Designing an antibody Fv against a MerR family regulator

The target is a MerR family transcriptional regulator from Helicobacter rodentium, possibly a single domain of the protein. The site is a helical surface where hydrophobic side chains lie among charged and polar ones.

Target sequence: MTYTILEAEHKSGIPSRKIRFWLDKGLFPNIYKDKNGVRLFNQKDIDWLCWINLYRELGMSIKELKYYKDLCEKGDDTLRERLKIIQAQKKKNLAQLAKAQENIAM

Starting Fv: VH: EVQLLESGGGLVQPGGSLRLSCAASGFPFDLYLMNWVRQAPGKGLEWVSSIDVDGSSTYYADSLKGRFTISRDNSKNTLYLQMNSLRAEDTAVYYCARGARFALDIWGQGTLVTVSS VL: QSVLTQPPSASGTPGQRVTISCTGTSSLTSSTSMVSWYQQLPGTAPKLLIYGNFIRPSGVPNRFSGSKSGTSASLAISGLRSEDFADYYCGTSNLLTGRTVFGGGTRLEIK

Predicted complex (target, then binder):
């Protein structure tokens, strides 16, 4: 099953302008184009779109997401490094939350 | 063949204690957030607790009121749930579940805890 | 308030499409809220059916689909089969703590 950008927006709830921005930033280097030049997202592309949206909201940079994607392309040998990247981001966000709560309680 | 196998369930009197174990195999256990989820007979799923990959943070459902303690031993690929001051309402099947993909992607078969006089 | 509301039951006949709703308040309105769906066949442990609002794990048939809009999420099952008789739970996990909320479950009956 493949999806156009508009179908990906319908499926994910992510605005198509955001999807286009990430395409332009090179976060989908292997995106398939049909014979008419239309970009088509397969299921793995939709999964990746969801991950980009999530981790951008948590504060990961485009550069960090590109590095993570490069690790994904190398297969299961990079699984441990990829999971450590995600855990490190979670720890940053938990520390920021704790700091914000402390500041509010003052 | 990713597997989670719970053990330690059984019959216990109100006020008693049990320690549940979950043996993990087939994946790098130390890289996954782990969870306990329970299901009372004929009822829905209720999340109980979670623990971060290195054990540094633990979280509990408010209904437990500090009676349960989650822990992990990454050298033994084992998750634990220490349950104290047990009540009849704690009667349930207890599932071990792996946290991945912002969901609970692998579940054990569960172990039954019955709290009854 | 972290409550997910599902209808207690749903039914359909083989070949039909059914939809199971999951309605929340603040837990479903965030762009970082990820809805998951779990299938529990009679007498078995739950199995992950959908994660990330709409993503199917490997091995889940494409007749299962998920969506999320506003305060609501839906599981759709097309081409309904007798083996789809099960309880279905929606869930959300807090991305930072792992705290998870489940819906009350929906018993799907096949007539």
């Amino acid at each position: 099953m493949t999806y156009t950008i508009l179908e990906a927006e319908h499926k994910s709830g992510i605005p198509s302008r955001k999807i286009r921005f990430w395409l332009d930033k090179g976060l989908f280097p292997n995106i398939y184009k049909d014979k008419n030049g239309v970009r088509l997202f397969n299921q793995k592309d939709i999964d990746w779109l969801c991950w980009i949206n999530l981790y951008r909201e948590l504060g990961m940079s485009i550069k960090e997401l590109k590095y993570y994607k490069d690790l994904c392309e190398k297969g299961d040998d990079t699984l441990r490094e990829r999971l450590k990247i995600i855990q490190a981001q979670k720890k940053k966000n938990l520390a920021q939350l704790a700091k914000a709560q402390e500041n509010i309680a003052m | 063949e990713v597997q989670l196998l719970e053990s330690g369930g059984g019959l216990v009197q109100p006020g008693g204690s049990l320690r549940l174990s979950c043996a993990a195999s087939g994946f790098p256990f130390d890289l996954y957030l782990m969870n306990w989820v329970r299901q009372a007979p004929g009822k829905g799923l209720e999340w109980v607790s979670s623990i971060d990959v290195d054990g540094s943070s633990t979280y509990y459902a408010d209904s437990l009121k500090g009676r349960f303690t989650i822990s992990r031993d990454n050298s033994k690929n084992t998750l634990y749930l220490q349950m104290n001051s047990l009540r009849a309402e704690d009667t349930a099947v207890y599932y071990c579940a792996r946290g991945a993909r912002f969901a609970l992607d692998i579940w054990g078969q569960g172990t039954l805890v019955t709290v009854s006089s | 308030q972290s409550v997910l509301t599902q209808p207690p039951s749903a039914s359909g006949t083989p070949g039909q499409r059914v939809t199971i709703s999951c309605t929340g308040t603040s837990s479903l309105t965030s762009s970082t809220s990820m809805v998951s769906w779990y299938q529990q066949l009679p007498g078995t442990a739950p199995k992950l059916l959908i994660y990330g609002n709409f993503i199917r794990p490997s091995g889940v048939p494409n007749r299962f689909s998920g969506s999320k809009s506003g305060t609501s999420a839906s599981l759709a099952i097309s081409g309904l089969r007798s083996e789809d008789f099960a309880d279905y739970y929606c869930g959300t996990s807090n991305l930072l703590t792992g705290r998870t909320v489940f819906g009350g479950g929906t018993r799907l009956e096949i007539k």

All structures and binding changes described here are computed, and none is confirmed by measurement. Numbering is sequential along each chain. Binder residues carry the label VH or VL, and unlabelled residues are the target's.

At the start, VH Phe102 lies against Trp51, Leu54 and Tyr55. VL Phe54 and VL Ile55 cover the region around Ile46 and Asp47, while VL Leu96 meets Asn93 and Leu94. VH Asp30 and VH Asp54 form salt bridges with Arg80 and Lys91. Each trial modifies, and is compared with, the best design so far.

In the first trial, VH p.Asp52Asn + VL p.Ser31Phe + VL p.Leu95Phe is expected to leave binding much as it is. VL Phe95 trades Leu54 for Tyr55, Leu58, Ile86 and Lys90, and VL Phe31 settles against Glu57. However, VH Asn52 loses the hydrogen bond to Gln87, and VL Thr32 leaves Leu54 and Glu57. Gains and losses may cancel, and the starting design stays.

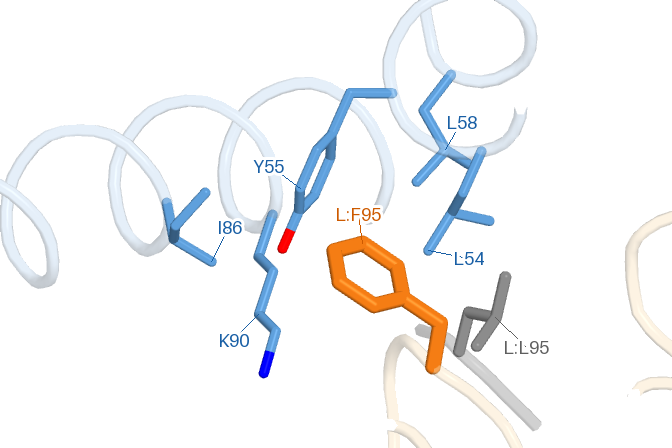
VL p.Leu95Phe beside Tyr55, Leu58 and Ile86, with the old side chain gray, the new one orange and target residues blue. These views use one predicted model apiece and draw its polar contacts as dashes; the text counts only contacts that most of the models share.

As modelled, VH p.Asp52Phe + VH p.Asp54Thr is a large loss for binding. The two aspartates bond to Gln87 and Lys91, and neither replacement is charged. The variant has no reliable placement on the target, so its contacts cannot explain the result.

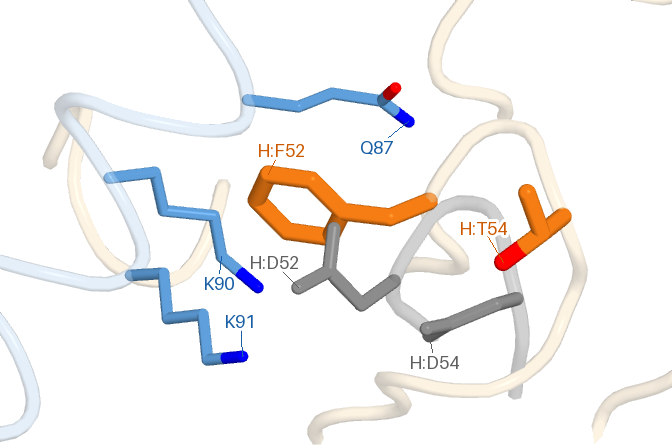
VH p.Asp52Phe + VH p.Asp54Thr with Gln87, Lys90 and Lys91.

If the binder takes on VH p.Asp54Ser + VL p.Leu95Ile, its predicted engagement is roughly preserved. The bonds to Lys91 and Gln87 disappear, while VL Ile95 keeps Leu54, adds Tyr55 and Leu58, and hydrogen-bonds through its backbone to Lys90. The Lys91 salt bridge thus seems dispensable, at least alongside these gains. Neither change is kept.

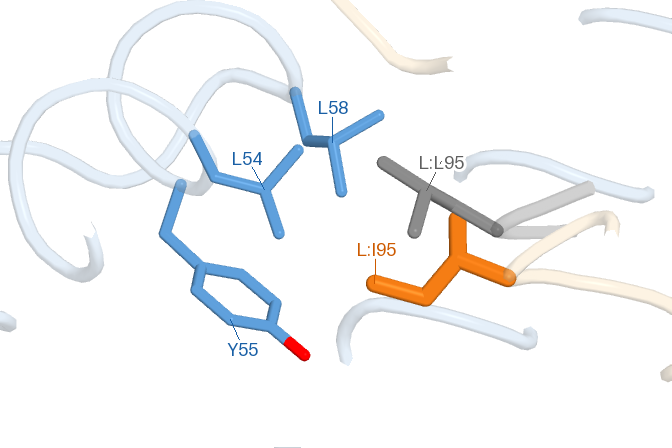
VL p.Leu95Ile with Leu54, Tyr55 and Leu58.

Provided VH p.Asp30Gln + VH p.Asp54Gly is present, the binder's computed hold loosens sharply. The acidic partners of both Arg80 and Lys91 are removed, and no dependable pose emerges. Losing two salt bridges together may cost more than the interface can absorb.

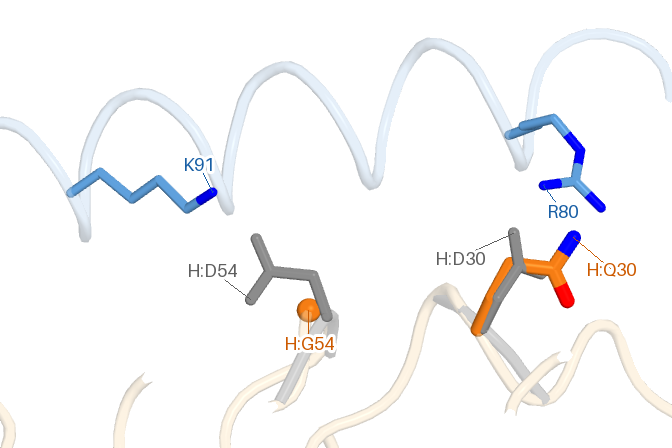
VH p.Asp30Gln + VH p.Asp54Gly near Arg80 and Lys91, overlaid on the earlier design's pose.

For VH p.Tyr59Asn + VL p.Met34Leu + VL p.Gly98Asp, predicted affinity improves, and all three changes are carried forward. VL Asp98 forms a salt bridge with Lys90, where glycine made no lasting contact. This is the likeliest benefit, since VL Leu34 only grazes the Leu54 that methionine covered, and VH Asn59 gives up a marginal contact with Leu94. VH Asp52 and VH Val53 also release Gln87.

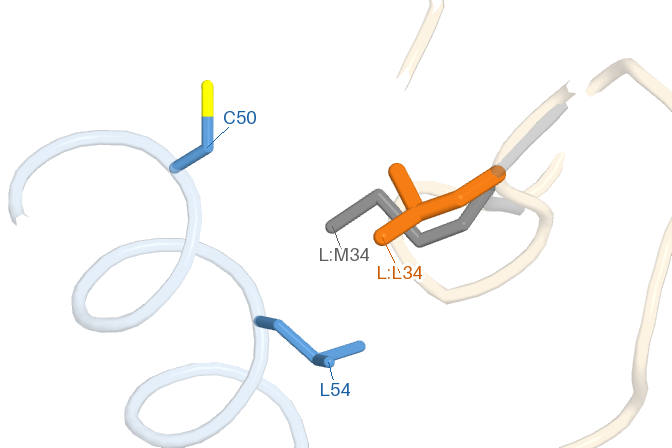
VL p.Met34Leu with Cys50 and Leu54.

The pair VL p.Ser31Phe + VL p.Leu96Ala is expected to weaken binding greatly. In the best design so far, VL Ser31 hydrogen-bonds to Glu57; phenylalanine lies against Glu57 and Leu58 but cannot make that bond. VL Ala96 loses leucine's contact with Asn93, and VL Tyr51 loses a hydrogen bond to Asp47. Because the first trial tolerated VL Phe31, the shortened side chain at VL 96 is the stronger suspect.

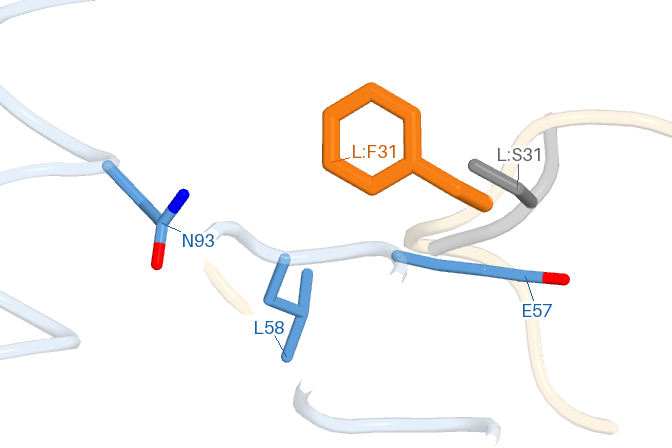
VL p.Ser31Phe with Glu57, Leu58 and Asn93, the old binder overlaid on the new pose.

On the computed evidence, VL p.Phe54Asn + VL p.Ile55Arg + VL p.Leu95Gln is a severe loss for binding. VL Phe54 spans Lys11, Ser12, Ile46 and Cys50, whereas asparagine merely brushes Lys11. VL Arg55 gains a salt bridge with Asp47 and a hydrogen bond to Gln43 but leaves Cys50, and VL Gln95 stays on Leu54. VH Phe102 also loses Trp51. The new polar bonds apparently cannot repay the lost packing.

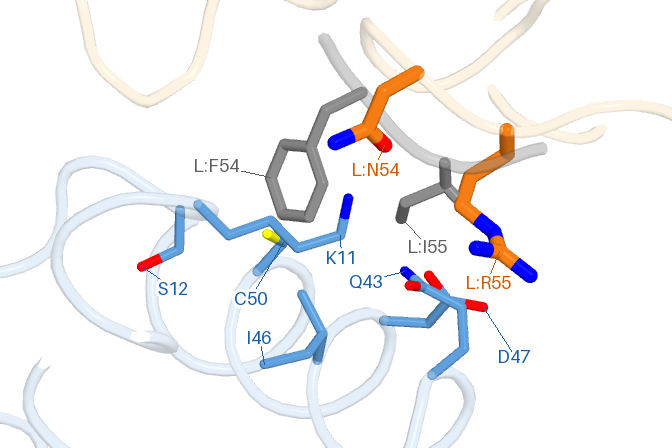
VL p.Phe54Asn + VL p.Ile55Arg with Lys11, Gln43, Ile46, Asp47 and Cys50.

If the binder adopts VH p.Asp30Tyr + VL p.Leu96Trp, its modelled engagement is enhanced, and both changes are kept. Where leucine met only Asn93, the broad indole of VL Trp96 also reaches Leu58 and Leu94. VL Leu34 now meets Cys50 and Trp51, and VH Arg101 meets Trp51. This added packing plausibly outweighs the Arg80 salt bridge that VH Tyr30 forfeits.

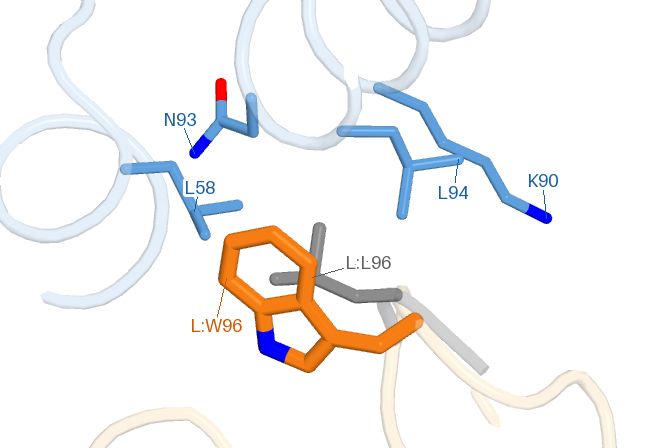
VL p.Leu96Trp with Leu58, Asn93 and Leu94.

With VL p.Ile55Arg + VL p.Leu95Tyr + VL p.Trp96Val present, the predicted hold slackens markedly. VL Arg55 again pairs with Asp47, but abandons Cys50 and Trp51. VL Tyr95 adds Tyr55 and Ile86 while losing a backbone hydrogen bond to Lys90, and VL Val96 no longer reaches Leu58. VL Leu34 and VH Arg101 also leave Trp51, suggesting that the hydrophobic centre is less well covered.

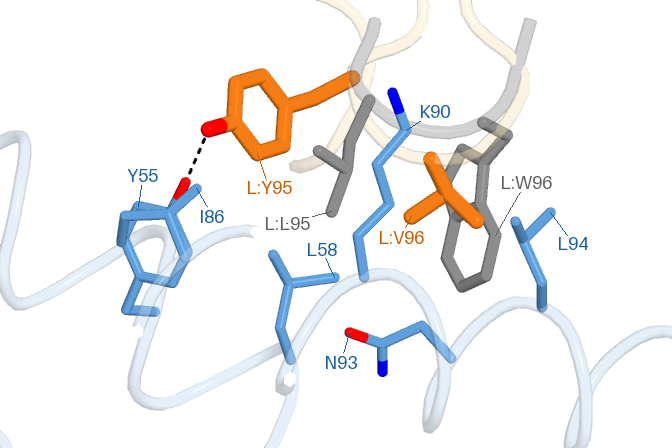
VL p.Leu95Tyr + VL p.Trp96Val with Tyr55, Leu58, Ile86, Asn93 and Leu94.

For VH p.Leu31Ala + VL p.Tyr51Asp + VL p.Phe54Glu, computed affinity is greatly diminished. The original side chains cover, respectively, Leu79, Arg80 and Leu83; Trp51; and Ser12, Ile46 and Cys50. The variant cannot be placed reliably, but less nonpolar surface and two new acids near Asp47 are plausible liabilities.

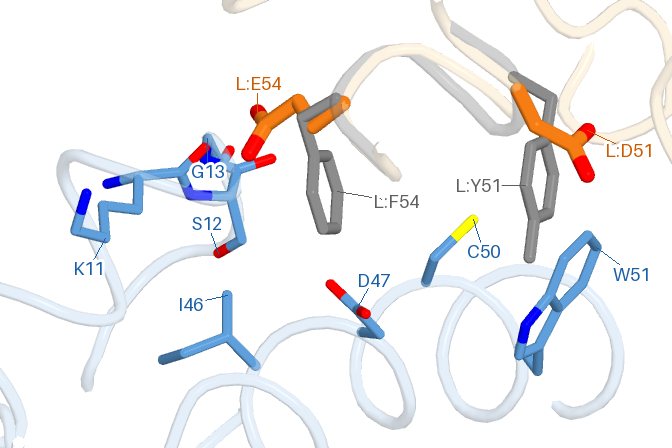
VL p.Tyr51Asp + VL p.Phe54Glu near Ile46, Asp47 and Trp51, overlaid on the earlier design's pose.

The combination VL p.Phe54Val + VL p.Asp98Asn is expected to weaken binding substantially. VL Val54 retains Cys50 but loses Ser12 and Ile46, and neutral VL Asn98 gives up the salt bridge with Lys90. Both the ring's reach and the charge may matter, although this trial cannot separate them.

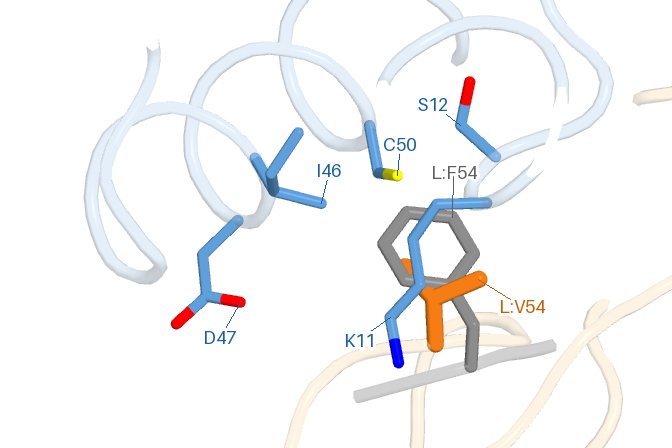
VL p.Phe54Val with Ser12, Ile46 and Cys50.

In the prediction, VL p.Ser31Leu + VL p.Phe54Asn + VL p.Arg56Leu is a major loss for binding. Beforehand, VL Ser31 rests on Glu57 and VL Arg56 scarcely meets Gln43. No trustworthy pose is available afterwards, though removing the ring that covers Ile46 and Cys50 is again a likely contributor.

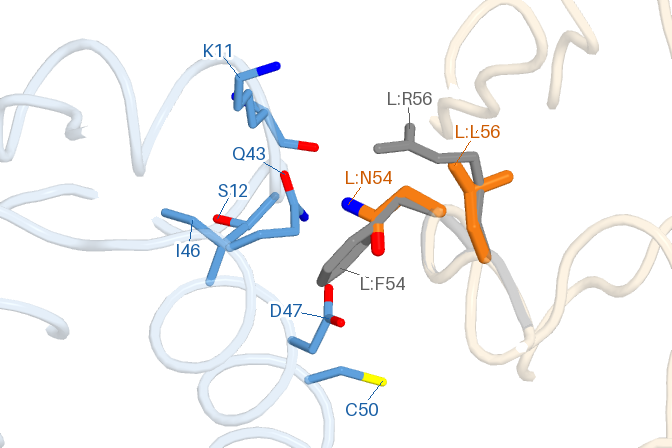
VL p.Phe54Asn + VL p.Arg56Leu near Gln43, Ile46 and Cys50, overlaid on the earlier design's pose.

If the binder acquires VH p.Phe102Tyr + VL p.Ser31Tyr, its predicted engagement is badly impaired. VH Phe102 sits against Trp51 and Leu54, where an added hydroxyl might be buried without a partner, and VL Tyr31 adds bulk beside Glu57. Lacking a reliable pose, both explanations remain conjecture.

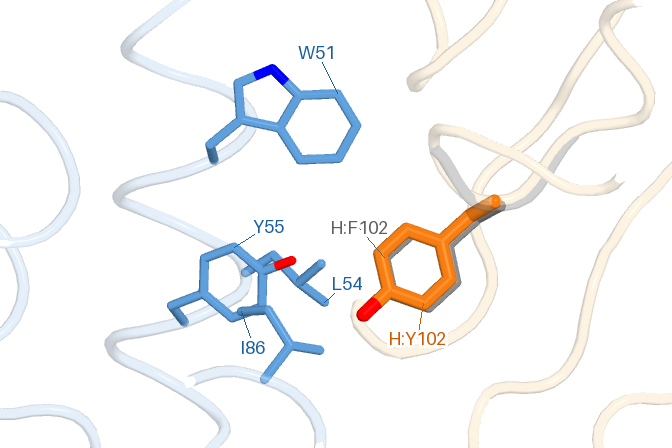
VH p.Phe102Tyr near Trp51, Leu54 and Tyr55, overlaid on the earlier design's pose.

Provided VH p.Tyr30Asp + VH p.Arg101Asn is present, the modelled hold tightens, and both changes are carried forward. VH Asp30 restores the salt bridge with Arg80, which tyrosine hardly reached. VH Asn101 lies against Trp51 as arginine did. The restored ion pair is the clearer explanation, though the smaller, neutral side chain may also help.

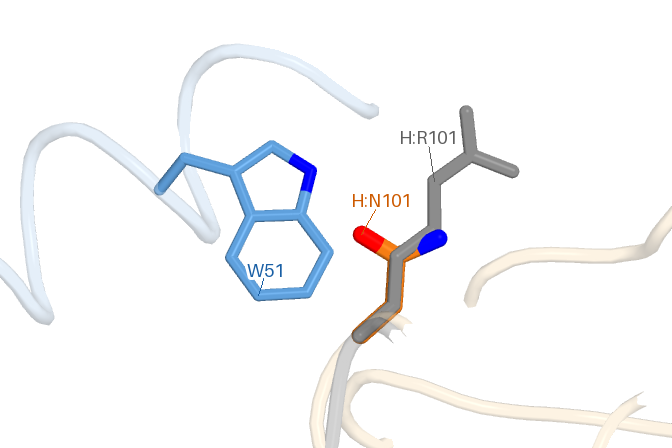
VH p.Arg101Asn with Trp51.

For VH p.Asn59Tyr + VL p.Leu95Val, predicted affinity is approximately retained, and neither change is adopted. Neither residue at VH 59 makes lasting contact, and VL Val95 only skims Leu54 and Leu58, whereas leucine rests on Leu58. Both positions appear fairly tolerant.

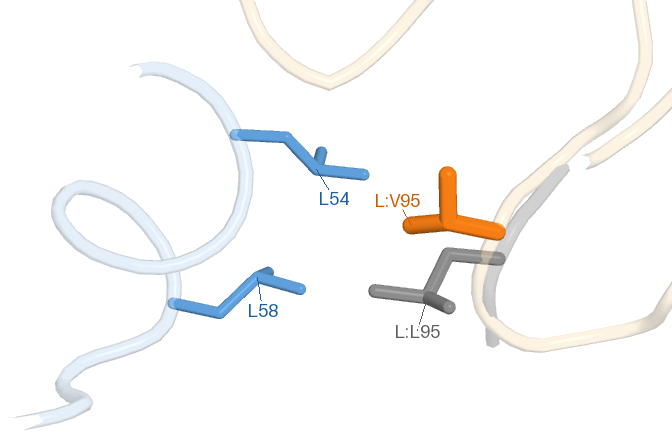
VL p.Leu95Val with Leu54 and Leu58.

The pair VH p.Tyr32Thr + VL p.Leu34Tyr is expected to weaken binding considerably. VH 32 is marginal before and after, but VL Tyr34 meets Leu54 and Leu58 instead of Cys50 and Trp51, and the binder shifts. VH Pro28 gains contacts around Arg80, while VH Leu31, VH Val53 and VH Asn101 lose Leu79, Leu83 and Trp51, respectively. Tyrosine may be too large for the space leucine fills.

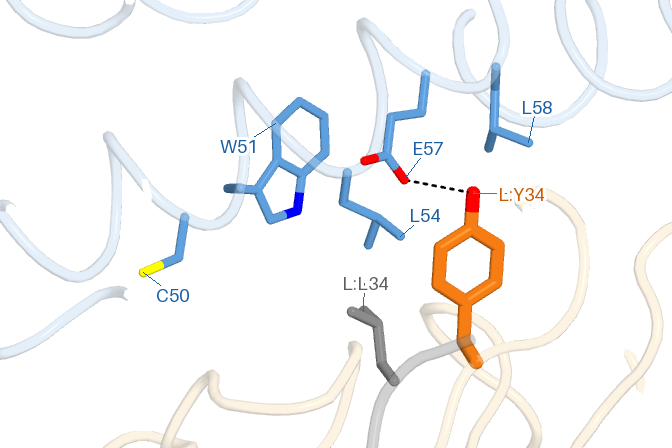
VL p.Leu34Tyr with Cys50, Trp51, Leu54 and Leu58.

As computed, VH p.Tyr32Ser + VH p.Phe102Pro is a heavy loss for binding. VH Ser32 surrenders only a faint contact with Leu79, but VH Pro102 loses both Trp51 and Leu54. VL Leu34 and VL Tyr51 also part from Trp51. A new salt bridge between VH Asp52 and Lys90 apparently cannot compensate for uncovering this patch.

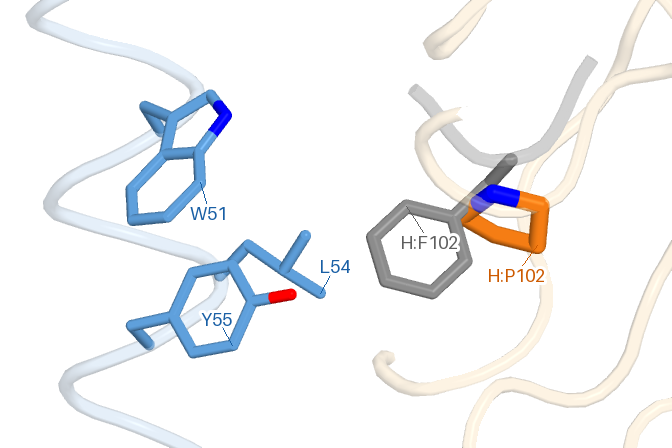
VH p.Phe102Pro with Trp51, Leu54 and Tyr55.

The best design overall is VH p.Tyr59Asn + VH p.Arg101Asn + VL p.Met34Leu + VL p.Leu96Trp + VL p.Gly98Asp. Its interface is modelled with confidence, and it is predicted to bind far better than the starting Fv.

Final Fv: VH: EVQLLESGGGLVQPGGSLRLSCAASGFPFDLYLMNWVRQAPGKGLEWVSSIDVDGSSTNYADSLKGRFTISRDNSKNTLYLQMNSLRAEDTAVYYCARGANFALDIWGQGTLVTVSS VL: QSVLTQPPSASGTPGQRVTISCTGTSSLTSSTSLVSWYQQLPGTAPKLLIYGNFIRPSGVPNRFSGSKSGTSASLAISGLRSEDFADYYCGTSNLWTDRTVFGGGTRLEIK

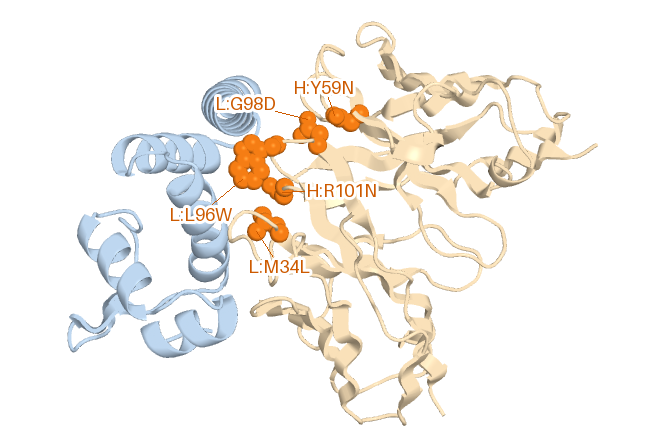
The final complex, with the target pale blue, the binder pale orange and side chains that differ from the start as orange spheres.

Since every trial combines changes, the preferences of single positions are inferences. The predictions favor close packing over Cys50, Trp51 and Leu54, supplied by phenylalanine at VH 102, tyrosine at VL 51, and aliphatic side chains at VL 34 and VL 55. They favor large aromatics on either side, with VL Phe54 over Ser12 and Ile46, and VL Trp96 across Leu58, Asn93 and Leu94. Aspartates at VH 30 and VL 98 suit Arg80 and Lys90, and VH Leu31 covers Leu79. VH 59 appears permissive, and VL 95 accepts several nonpolar residues. The changes to avoid are those that shrink the aromatic anchors or make them polar, crowd VL 34, or trade packing at VL 55 for a salt bridge with Asp47.